Side-chain changes in an antibody against L-rhamnose mutarotase

A proline sits at the start of a helix on the surface of L-rhamnose mutarotase, offering a small nonpolar ring in a neighborhood of acidic side chains. This bacterial protein, from the Terrabacteria group, is our target, and the binder is an antibody Fv. All structures here are computed, so every effect on binding is a prediction rather than a measurement.

Target: MQRILSRTRLRAGREHEYDQTHATIPPELAERLRGAGVANWSIWRDGQDLVHLIEVEDYRAMRRSLADDPVNAAWQDVINPLLEADDDYSGNDDGVPLVWTLEGQA

Starting binder: VH: QVQLVQSGAEVKKPGASVKVSCKASGYTFKDHAINWMRQAPGQGLEWMGWINPRVGKTKYADKFQGRVTFTLDTSISTAYMELSRLRSDDTAVYYCARLDKRMGAFDYWGQGTLVTVSS VL: DVVMTQSPLSLPVTLGQPASISCRSSQSLDFLEGVTFLHWYLQKPGQSPQLLIYKVSNRFSGVPDRFSGSGSGTDFTLKISRVEAEDVGVYYCMQNLYYPITFGQGTKLEIK

Here is the predicted structure of the unmutated complex.
Amino acid sequence: MQRILSRTRLRAGREHEYDQTHATIPPELAERLRGAGVANWSIWRDGQDLVHLIEVEDYRAMRRSLADDPVNAAWQDVINPLLEADDDYSGNDDGVPLVWTLEGQA
Amino acid sequence: QVQLVQSGAEVKKPGASVKVSCKASGYTFKDHAINWMRQAPGQGLEWMGWINPRVGKTKYADKFQGRVTFTLDTSISTAYMELSRLRSDDTAVYYCARLDKRMGAFDYWGQGTLVTVSS
Amino acid sequence: DVVMTQSPLSLPVTLGQPASISCRSSQSLDFLEGVTFLHWYLQKPGQSPQLLIYKVSNRFSGVPDRFSGSGSGTDFTLKISRVEAEDVGVYYCMQNLYYPITFGQGTKLEIK
């Protein structure tokens, strides 16, 4: 199980629209996320910045498999217009590098 | 230009296995999942599952779980469907089709492969 | 499993007249407002299925504009404004919002 931090950024003025749109997601999309190995996905918003914490079996494989899923593609068509840049489903990174955890300290 | 070409008809005995190939051309093979369907004589279409060439992941309809296997040879842009422990009610035309994620539909289909299972 | 029910199952039509095919799903196929995962295919005699309409009302490339689709939720309709000889075959609706992907039983269109 991997824990991945990722960032996206909203276009200015789209903050409340994002909060309402993403308050819930369609149940079938949630099932596609779970089927791709996602155990949990949390999103925080600070102004225009979105911070994603993703708990997933294999992050890169998850991104690549969802890139081809038509249900995810339909959801991205709703969300990507709110973002300054489209969310990246290429599977070519590991998110934001982890520097330190208290749990890792003896 | 997009084309899916399947292997030829097969005649099998009950208990045997069959492997059908589906060779793709005219597009980037990794960009589209390959779905498999079958159609028994005089009957409708039944979805069997898919394989995603980008990551090699598969999904099988529960009915076929444990009897069907999807594989790939990406070097020749080819998908395979193998069905084991064949029964007479597996007699059908088997189709591959590619999924287009934008349309959410199967935009191109192979020509079909008749598999006849008889004693 | 989502059950897809087509009617009629047999549809004899006079050349040049309109035709209408109904498809009903056991669950709503609406994913988002304006986004519904219901598709139509035609299987001409001796051929593999071919895509006609995707996401309820969008014609696939090369499909004549005499074909149109409509509906939402659980009730969908395929219409042919003027039936031509080349339209003969079996029409299937399909949903792919829920696994397993399921098809209707088919509607056989014939010229009478």
């Amino acid at each position: 199980m991997q824990r991945i931090l990722s960032r996206t950024r909203l276009r200015a003025g789209r903050e409340h629209e994002y909060d309402q749109t993403h308050a819930t997601i369609p149940p079938e999309l949630a099932e596609r996320l779970r089927g791709a190995g996602v155990a949990n996905w949390s999103i925080w918003r600070d102004g225009q910045d979105l911070v994603h914490l993703i708990e997933v079996e294999d992050y890169r494989a998850m991104r690549r498999s969802l890139a081809d899923d038509p249900v995810n593609a339909a959801w991205q068509d709703v969300i990507n217009p709110l973002l300054e840049a489209d969310d990246d489903y290429s599977g070519n990174d590991d998110g934001v590098p982890l520097v330190w955890t208290l749990e890792g300290q003896a | 230009q997009v084309q899916l070409v399947q292997s030829g008809a097969e005649v099998k005995k009950p208990g045997a296995s069959v492997k059908v190939s589906c060779k793709a051309s005219g597009y980037t093979f990794k960009d589209h999942a390959i779905n498999w369907m079958r159609q028994a004589p005089g009957q409708g279409l039944e979805w069997m599952g898919w394989i995603n060439p980008r990551v090699g992941k598969t999904k099988y309809a529960d009915k076929f779980q444990g009897r069907v296997t999807f594989t790939l040879d990406t070097s020749i842009s080819t998908a395979y469907m193998e069905l084991s422990r064949l029964r007479s009610d597996d007699t059908a035309v088997y189709y591959c089709a590619r999924l287009d994620k934008r349309m959410g539909a199967f935009d191109y289909w192979g020509q079909g492969t008749l598999v006849t299972v008889s004693s | 499993d989502v059950v897809m029910t087509q009617s009629p199952l047999s549809l004899p039509v006079t050349l040049g007249q309109p035709a209408s095919i109904s498809c009903r799903s056991s669950q709503s196929l609406d994913f988002l407002e304006g986004v519904t995962f219901l598709h139509w295919y035609l299987q001409k005699p001796g051929q593999s299925p071919q895509l006609l309409i995707y996401k309820v009302s969008n014609r696939f490339s090369g499909v004549p504009d005499r074909f149109s689709g409509s509906g939402s939720g659980t009730d969908f309709t395929l219409k042919i404004s003027r039936v031509e000889a080349e339209d003969v075959g079996v029409y299937y609706c399909m949903q792919n919002l829920y696994y397993p992907i399921t098809f209707g039983q088919g509607t056989k269109l014939e010229i009478k």

Binder residues carry H: for the heavy chain or L: for the light chain, and target residues have no prefix. Numbering runs sequentially along each chain, without an antibody numbering scheme.

At the outset, H:L99 and L:F37 rest against that proline, P70. H:R54 and H:R102 form salt bridges with D68 and D77, respectively, while L:F31 covers a nonpolar patch around V71 and W75. Each variant is built from and compared with the reference, meaning the best design so far.

The first variant combines H:N52H and H:L99R, and predicted binding holds about steady. Histidine keeps the asparagine's hydrogen bond to D68. Arginine still touches P70 and adds a salt bridge and a hydrogen bond to D68, but H:R54 loses its own bridge there and L:L32 leaves P26. Gains and losses may cancel, and the reference stays.

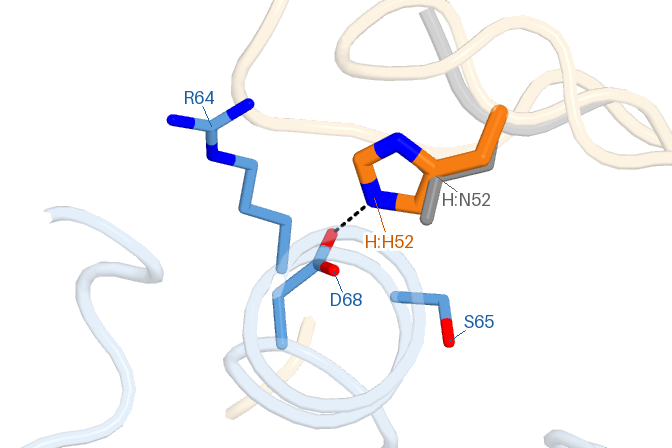
H:N52H near R64, S65 and D68, with the old side chain gray, the new one orange and target residues blue. Throughout, dashed lines are the polar contacts of just the one model drawn; the text counts only contacts that most of the models share.

With H:L99D and H:R102I, modeled binding is far weaker than in the reference. No reliable pose emerges. The pair puts a negative charge near acidic D68 and removes the arginine that bridges to D77, and either could be costly.

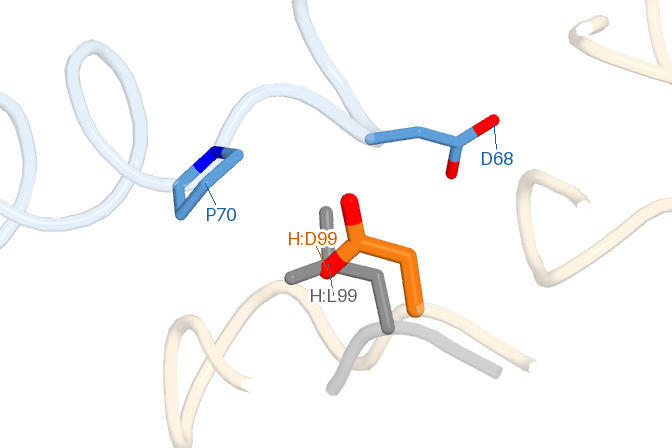
H:L99D beside the target's D68 and P70.

Together, L:F37R and L:Y98F sharply lower predicted affinity. The binder's placement becomes uncertain. Trading the ring against P70 and V71 for a charge is a plausible cause, though the tyrosine beside E28 also loses its hydroxyl.

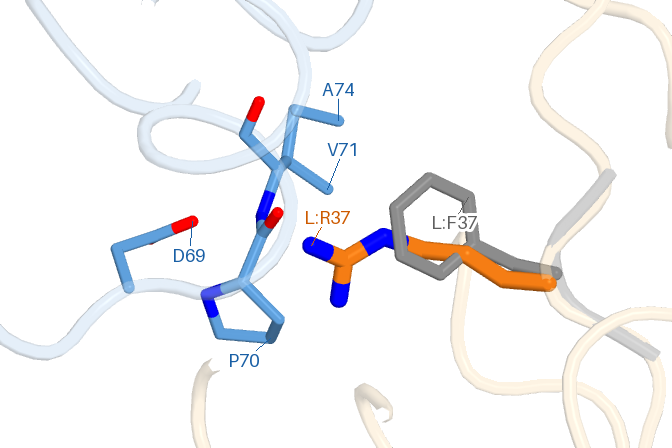
L:F37R laid onto the reference pose, with D69, P70, V71 and A74.

After H:D31E and L:E33P, computed binding is better than the reference's, and both changes carry forward. The contacts do not explain why: H:31 only grazes D68 with either side chain, and L:33 never makes lasting contact. Proline might stiffen the loop that holds L:F31, but that is conjecture.

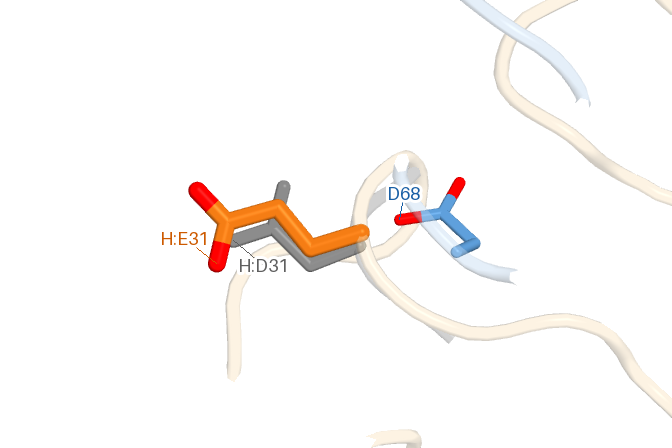
H:D31E and the target's D68.

The H:L99Y variant is predicted to associate far less readily than the new reference. Leucine fits against P70, whereas tyrosine yields no dependable pose. With only one change involved, this suggests that the space is too tight for a rigid aromatic ring.

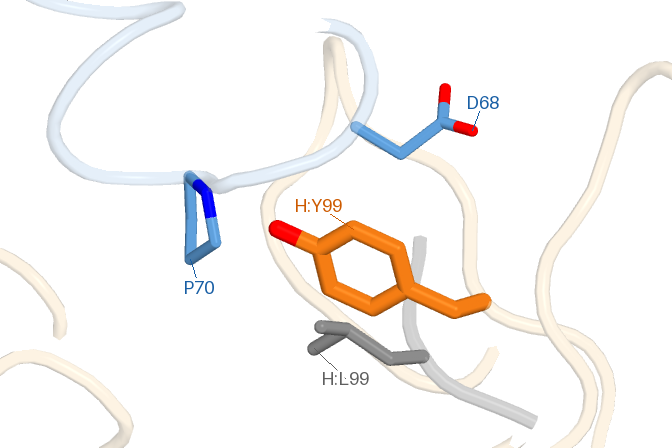
H:L99Y next to D68 and P70.

For H:L99N, the predicted verdict is weaker binding. Asparagine is close to leucine in size but polar, and it merely brushes D68 and P70. A new hydrogen bond from H:K57 to the A36 backbone apparently cannot repay the lost packing on the proline.

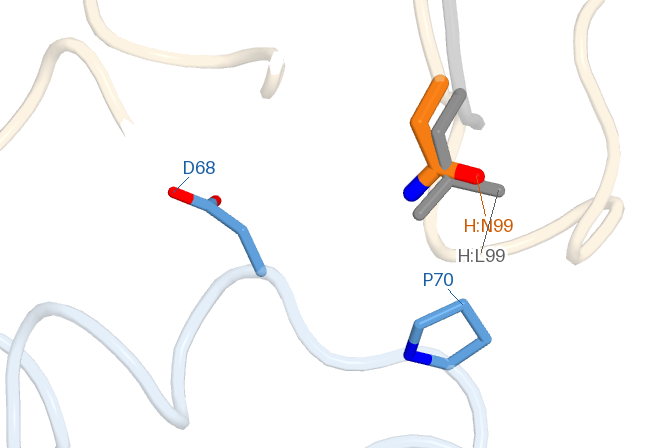
H:L99N with D68 and P70 in view.

In the variant with H:G104F and L:N96D, the modeled hold on the target is much weaker. The glycine lies at the edge of P70, and the L:N96 backbone bonds to R32, but the new complex is too uncertain to read. Crowding by the added ring is one possibility, and an unwelcome charge is another.

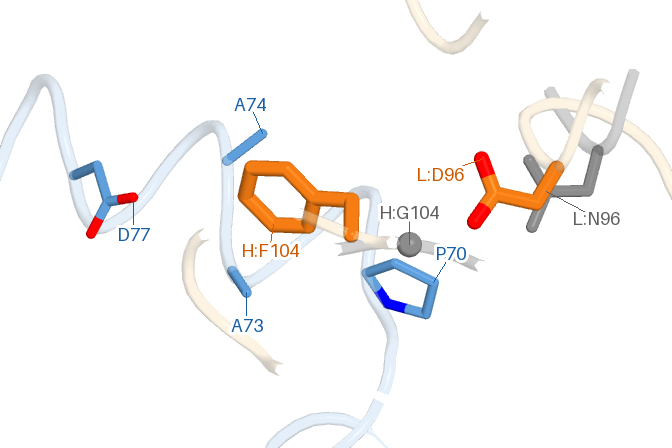
H:G104F and L:N96D, with P70, A73, A74 and D77.

Against the reference, H:K101N lowers expected affinity. Asparagine preserves the hydrogen bond to the A67 backbone and the contact with D68, while touching P70 in place of A73. Lysine's longer reach and positive charge probably suit this acidic stretch better.

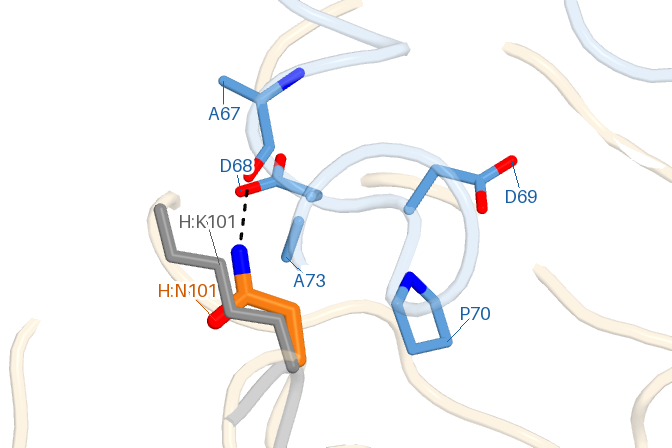
H:K101N among A67, D68, D69, P70 and A73.

Predicted binding after L:F31V and L:L97W is on par with the reference, which stays in place. Phenylalanine spans P26, E28, L29, V71, A74 and W75, whereas valine reaches only P26. Tryptophan keeps the leucine's contacts and extends to P26 and V71, so it may be filling the vacated space. Nearby, L:Y99 gains a hydrogen bond to R32 as L:N96 loses one, and L:Y98 loses its bond to E28.

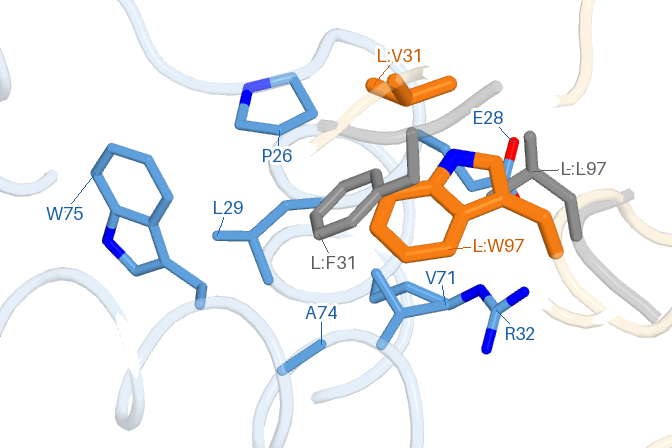
L:F31V and L:L97W facing P26, E28, R32, V71 and W75.

A binder carrying H:N52R and L:F37R is expected to associate much less readily. It has no trustworthy pose. H:N52 only skims the target in the reference, while L:F37 lies against P70 and V71. Suspicion again falls on L:F37R, although it is not tested alone.

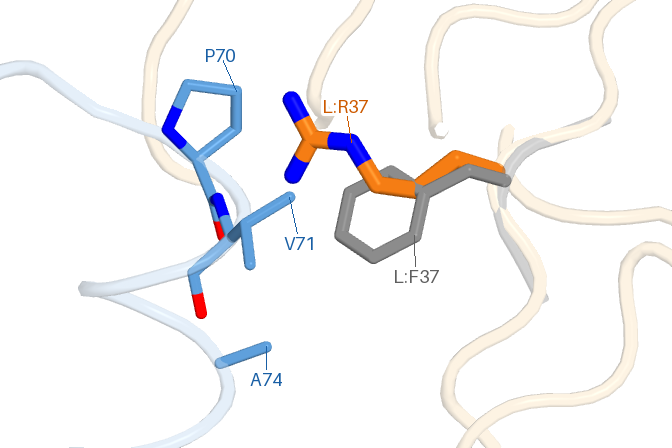
L:F37R superimposed on the reference pose near P70, V71 and A74.

With L:L32F and L:L97P, predicted binding worsens greatly. The original leucines touch W75 and E28, and L:L97 also bonds to R32 through its backbone. The new contacts cannot be assigned, but proline could bend that backbone out of position.

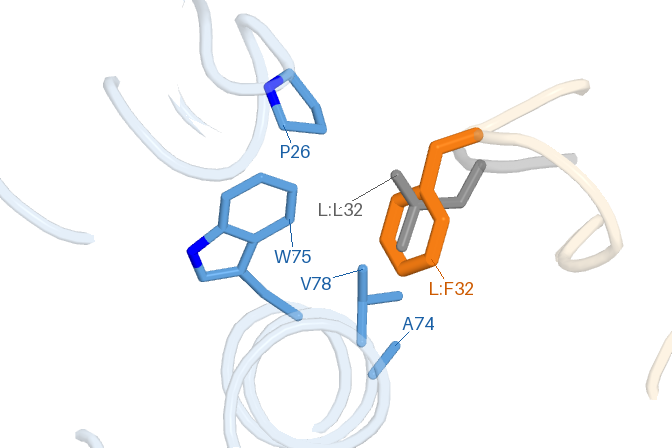
L:L32F near P26, A74, W75 and V78.

In the H:N52D and L:L97I variant, computed binding is weaker than in the reference. Isoleucine retains both the E28 contact and the backbone bond to R32. Aspartate, however, brings a negative charge up against D68, making repulsion the likelier explanation.

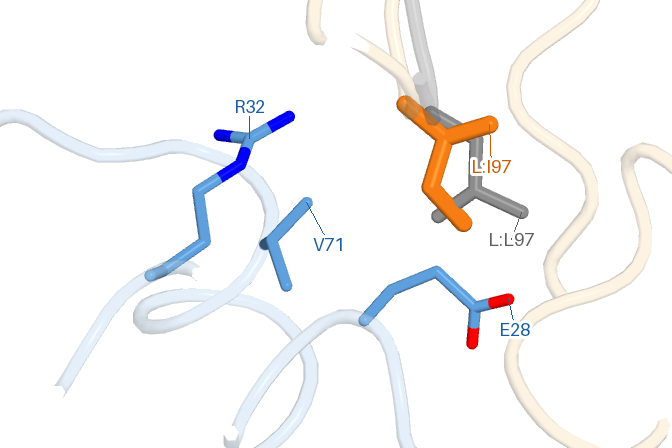
L:L97I alongside E28, R32 and V71.

Pairing H:V55I with L:L97W cuts predicted affinity steeply. The valine nestles against A61, R64 and S65, and the variant has no clear pose to compare. Tryptophan is tolerated alongside the small L:V31, so it may now be competing for space with L:F31. The larger isoleucine could also contribute.

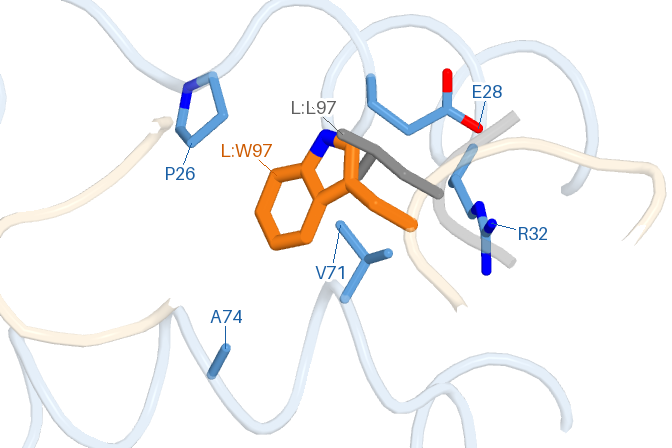
L:L97W with P26, E28, R32, V71 and A74.

After L:L32T and L:V35E, modeled binding is far worse than the reference's. Threonine keeps the W75 contact and adds V78, and glutamate presses on A74, which valine hardly reaches. But the glutamate also sits close to D77, and that repulsion may outweigh the added packing.

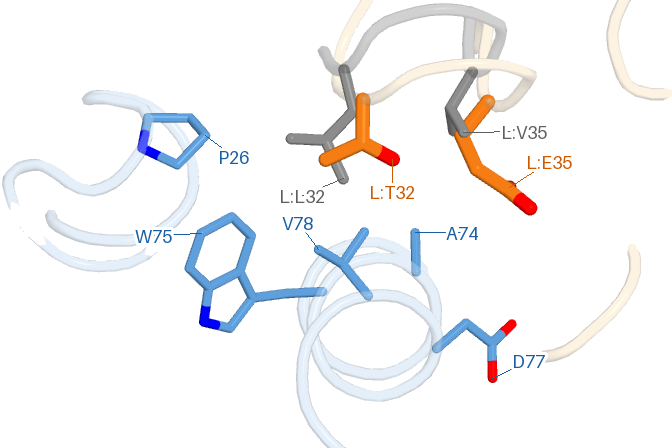
L:L32T and L:V35E near A74, W75, D77 and V78.

The variant with H:R54I and L:L32F is predicted to engage the target far less readily. Isoleucine still touches R64 but cannot replace the salt bridge to D68. Phenylalanine reaches V78 as well as W75, while L:F31 slips off E28. The missing bridge is a natural suspect, though L:L32F also belongs to an earlier poorly ranked pair.

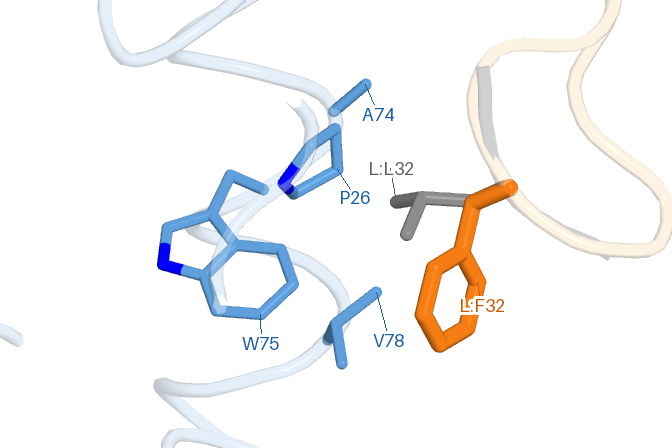
L:L32F shown with P26, A74, W75 and V78.

For H:L99F with L:N96H, the computed verdict is much weaker binding. No settled pose shows what becomes of the contacts with P70 and R32. The result echoes tyrosine at H:99 and fits a lack of room for rings there, without clearing the histidine.

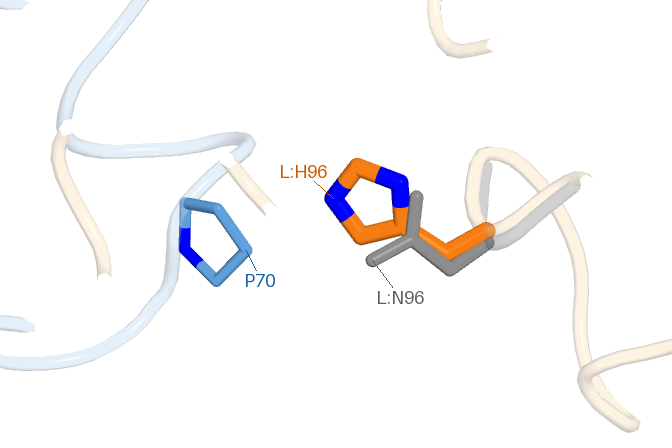
L:N96H placed on the reference pose, with P70.

With H:N52L and H:L99I, predicted binding is stronger, and this variant becomes the reference. Leucine settles against S65, which asparagine only skims, and isoleucine maintains the packing on P70. A closer nonpolar fit at either position could account for the gain.

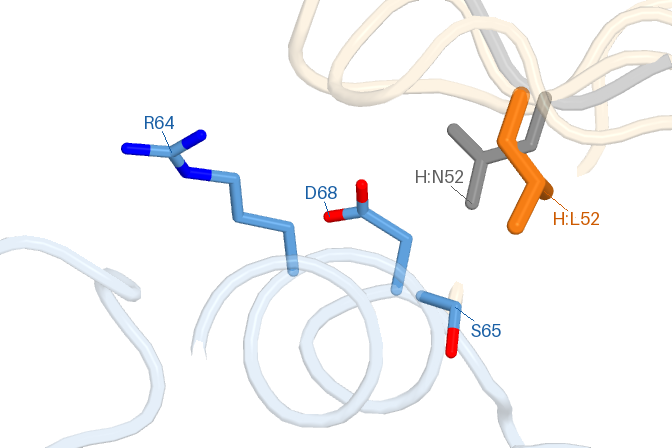
H:N52L beside R64, S65 and D68.

From that baseline, L:Y98H raises predicted affinity and is kept. Histidine stays against E28 but gives up the tyrosine's hydrogen bond to it, so the contacts offer no clear reason for the improvement.

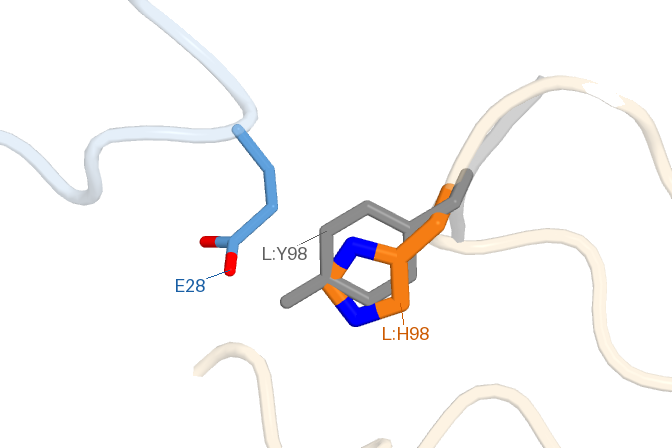
L:Y98H next to the target's E28.

The best design overall therefore carries H:D31E, H:N52L, H:L99I, L:E33P and L:Y98H. Its predicted binding is far better than that of the starting design, and its interface is modeled with confidence.

Final binder: VH: QVQLVQSGAEVKKPGASVKVSCKASGYTFKEHAINWMRQAPGQGLEWMGWILPRVGKTKYADKFQGRVTFTLDTSISTAYMELSRLRSDDTAVYYCARIDKRMGAFDYWGQGTLVTVSS VL: DVVMTQSPLSLPVTLGQPASISCRSSQSLDFLPGVTFLHWYLQKPGQSPQLLIYKVSNRFSGVPDRFSGSGSGTDFTLKISRVEAEDVGVYYCMQNLHYPITFGQGTKLEIK

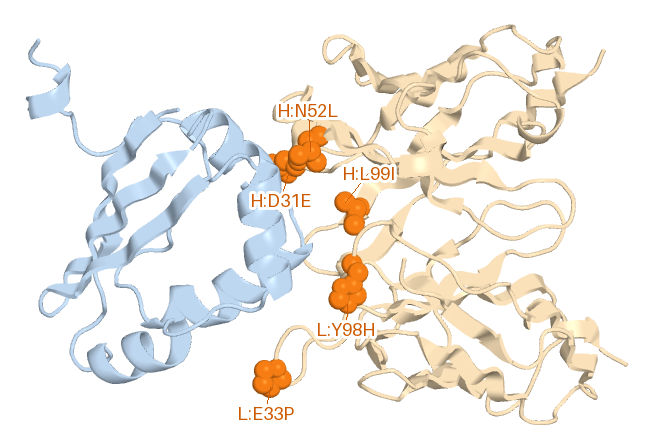
The final complex, with the target pale blue, the binder pale orange and side chains that differ from the start as orange spheres.

Against this target, the predictions favor a nonpolar center flanked by positive charges. P70 is best met by leucine or isoleucine at H:99, together with the ring of L:F37. The patch around P26, V71 and W75 suits L:L32 and a large aromatic side chain, either phenylalanine at L:31 or, with valine there, tryptophan at L:97. Along the acidic side, the favored designs keep H:R54 and H:K101 at D68 and H:R102 at D77. At the edges they place H:L52 and H:V55 against S65, histidine at L:98 against E28, and the backbone of L:96 and L:97 within bonding reach of R32.

The predictions most directly disfavor tyrosine or asparagine at H:99 and asparagine at H:101. Paired changes give less certain warnings against acids at H:52 or L:35, arginine at L:37, bulk at H:104, proline at L:97, and large rings at both L:31 and L:97. Extra contact appears to be a poor bargain here when it costs a salt bridge or brings two acids together.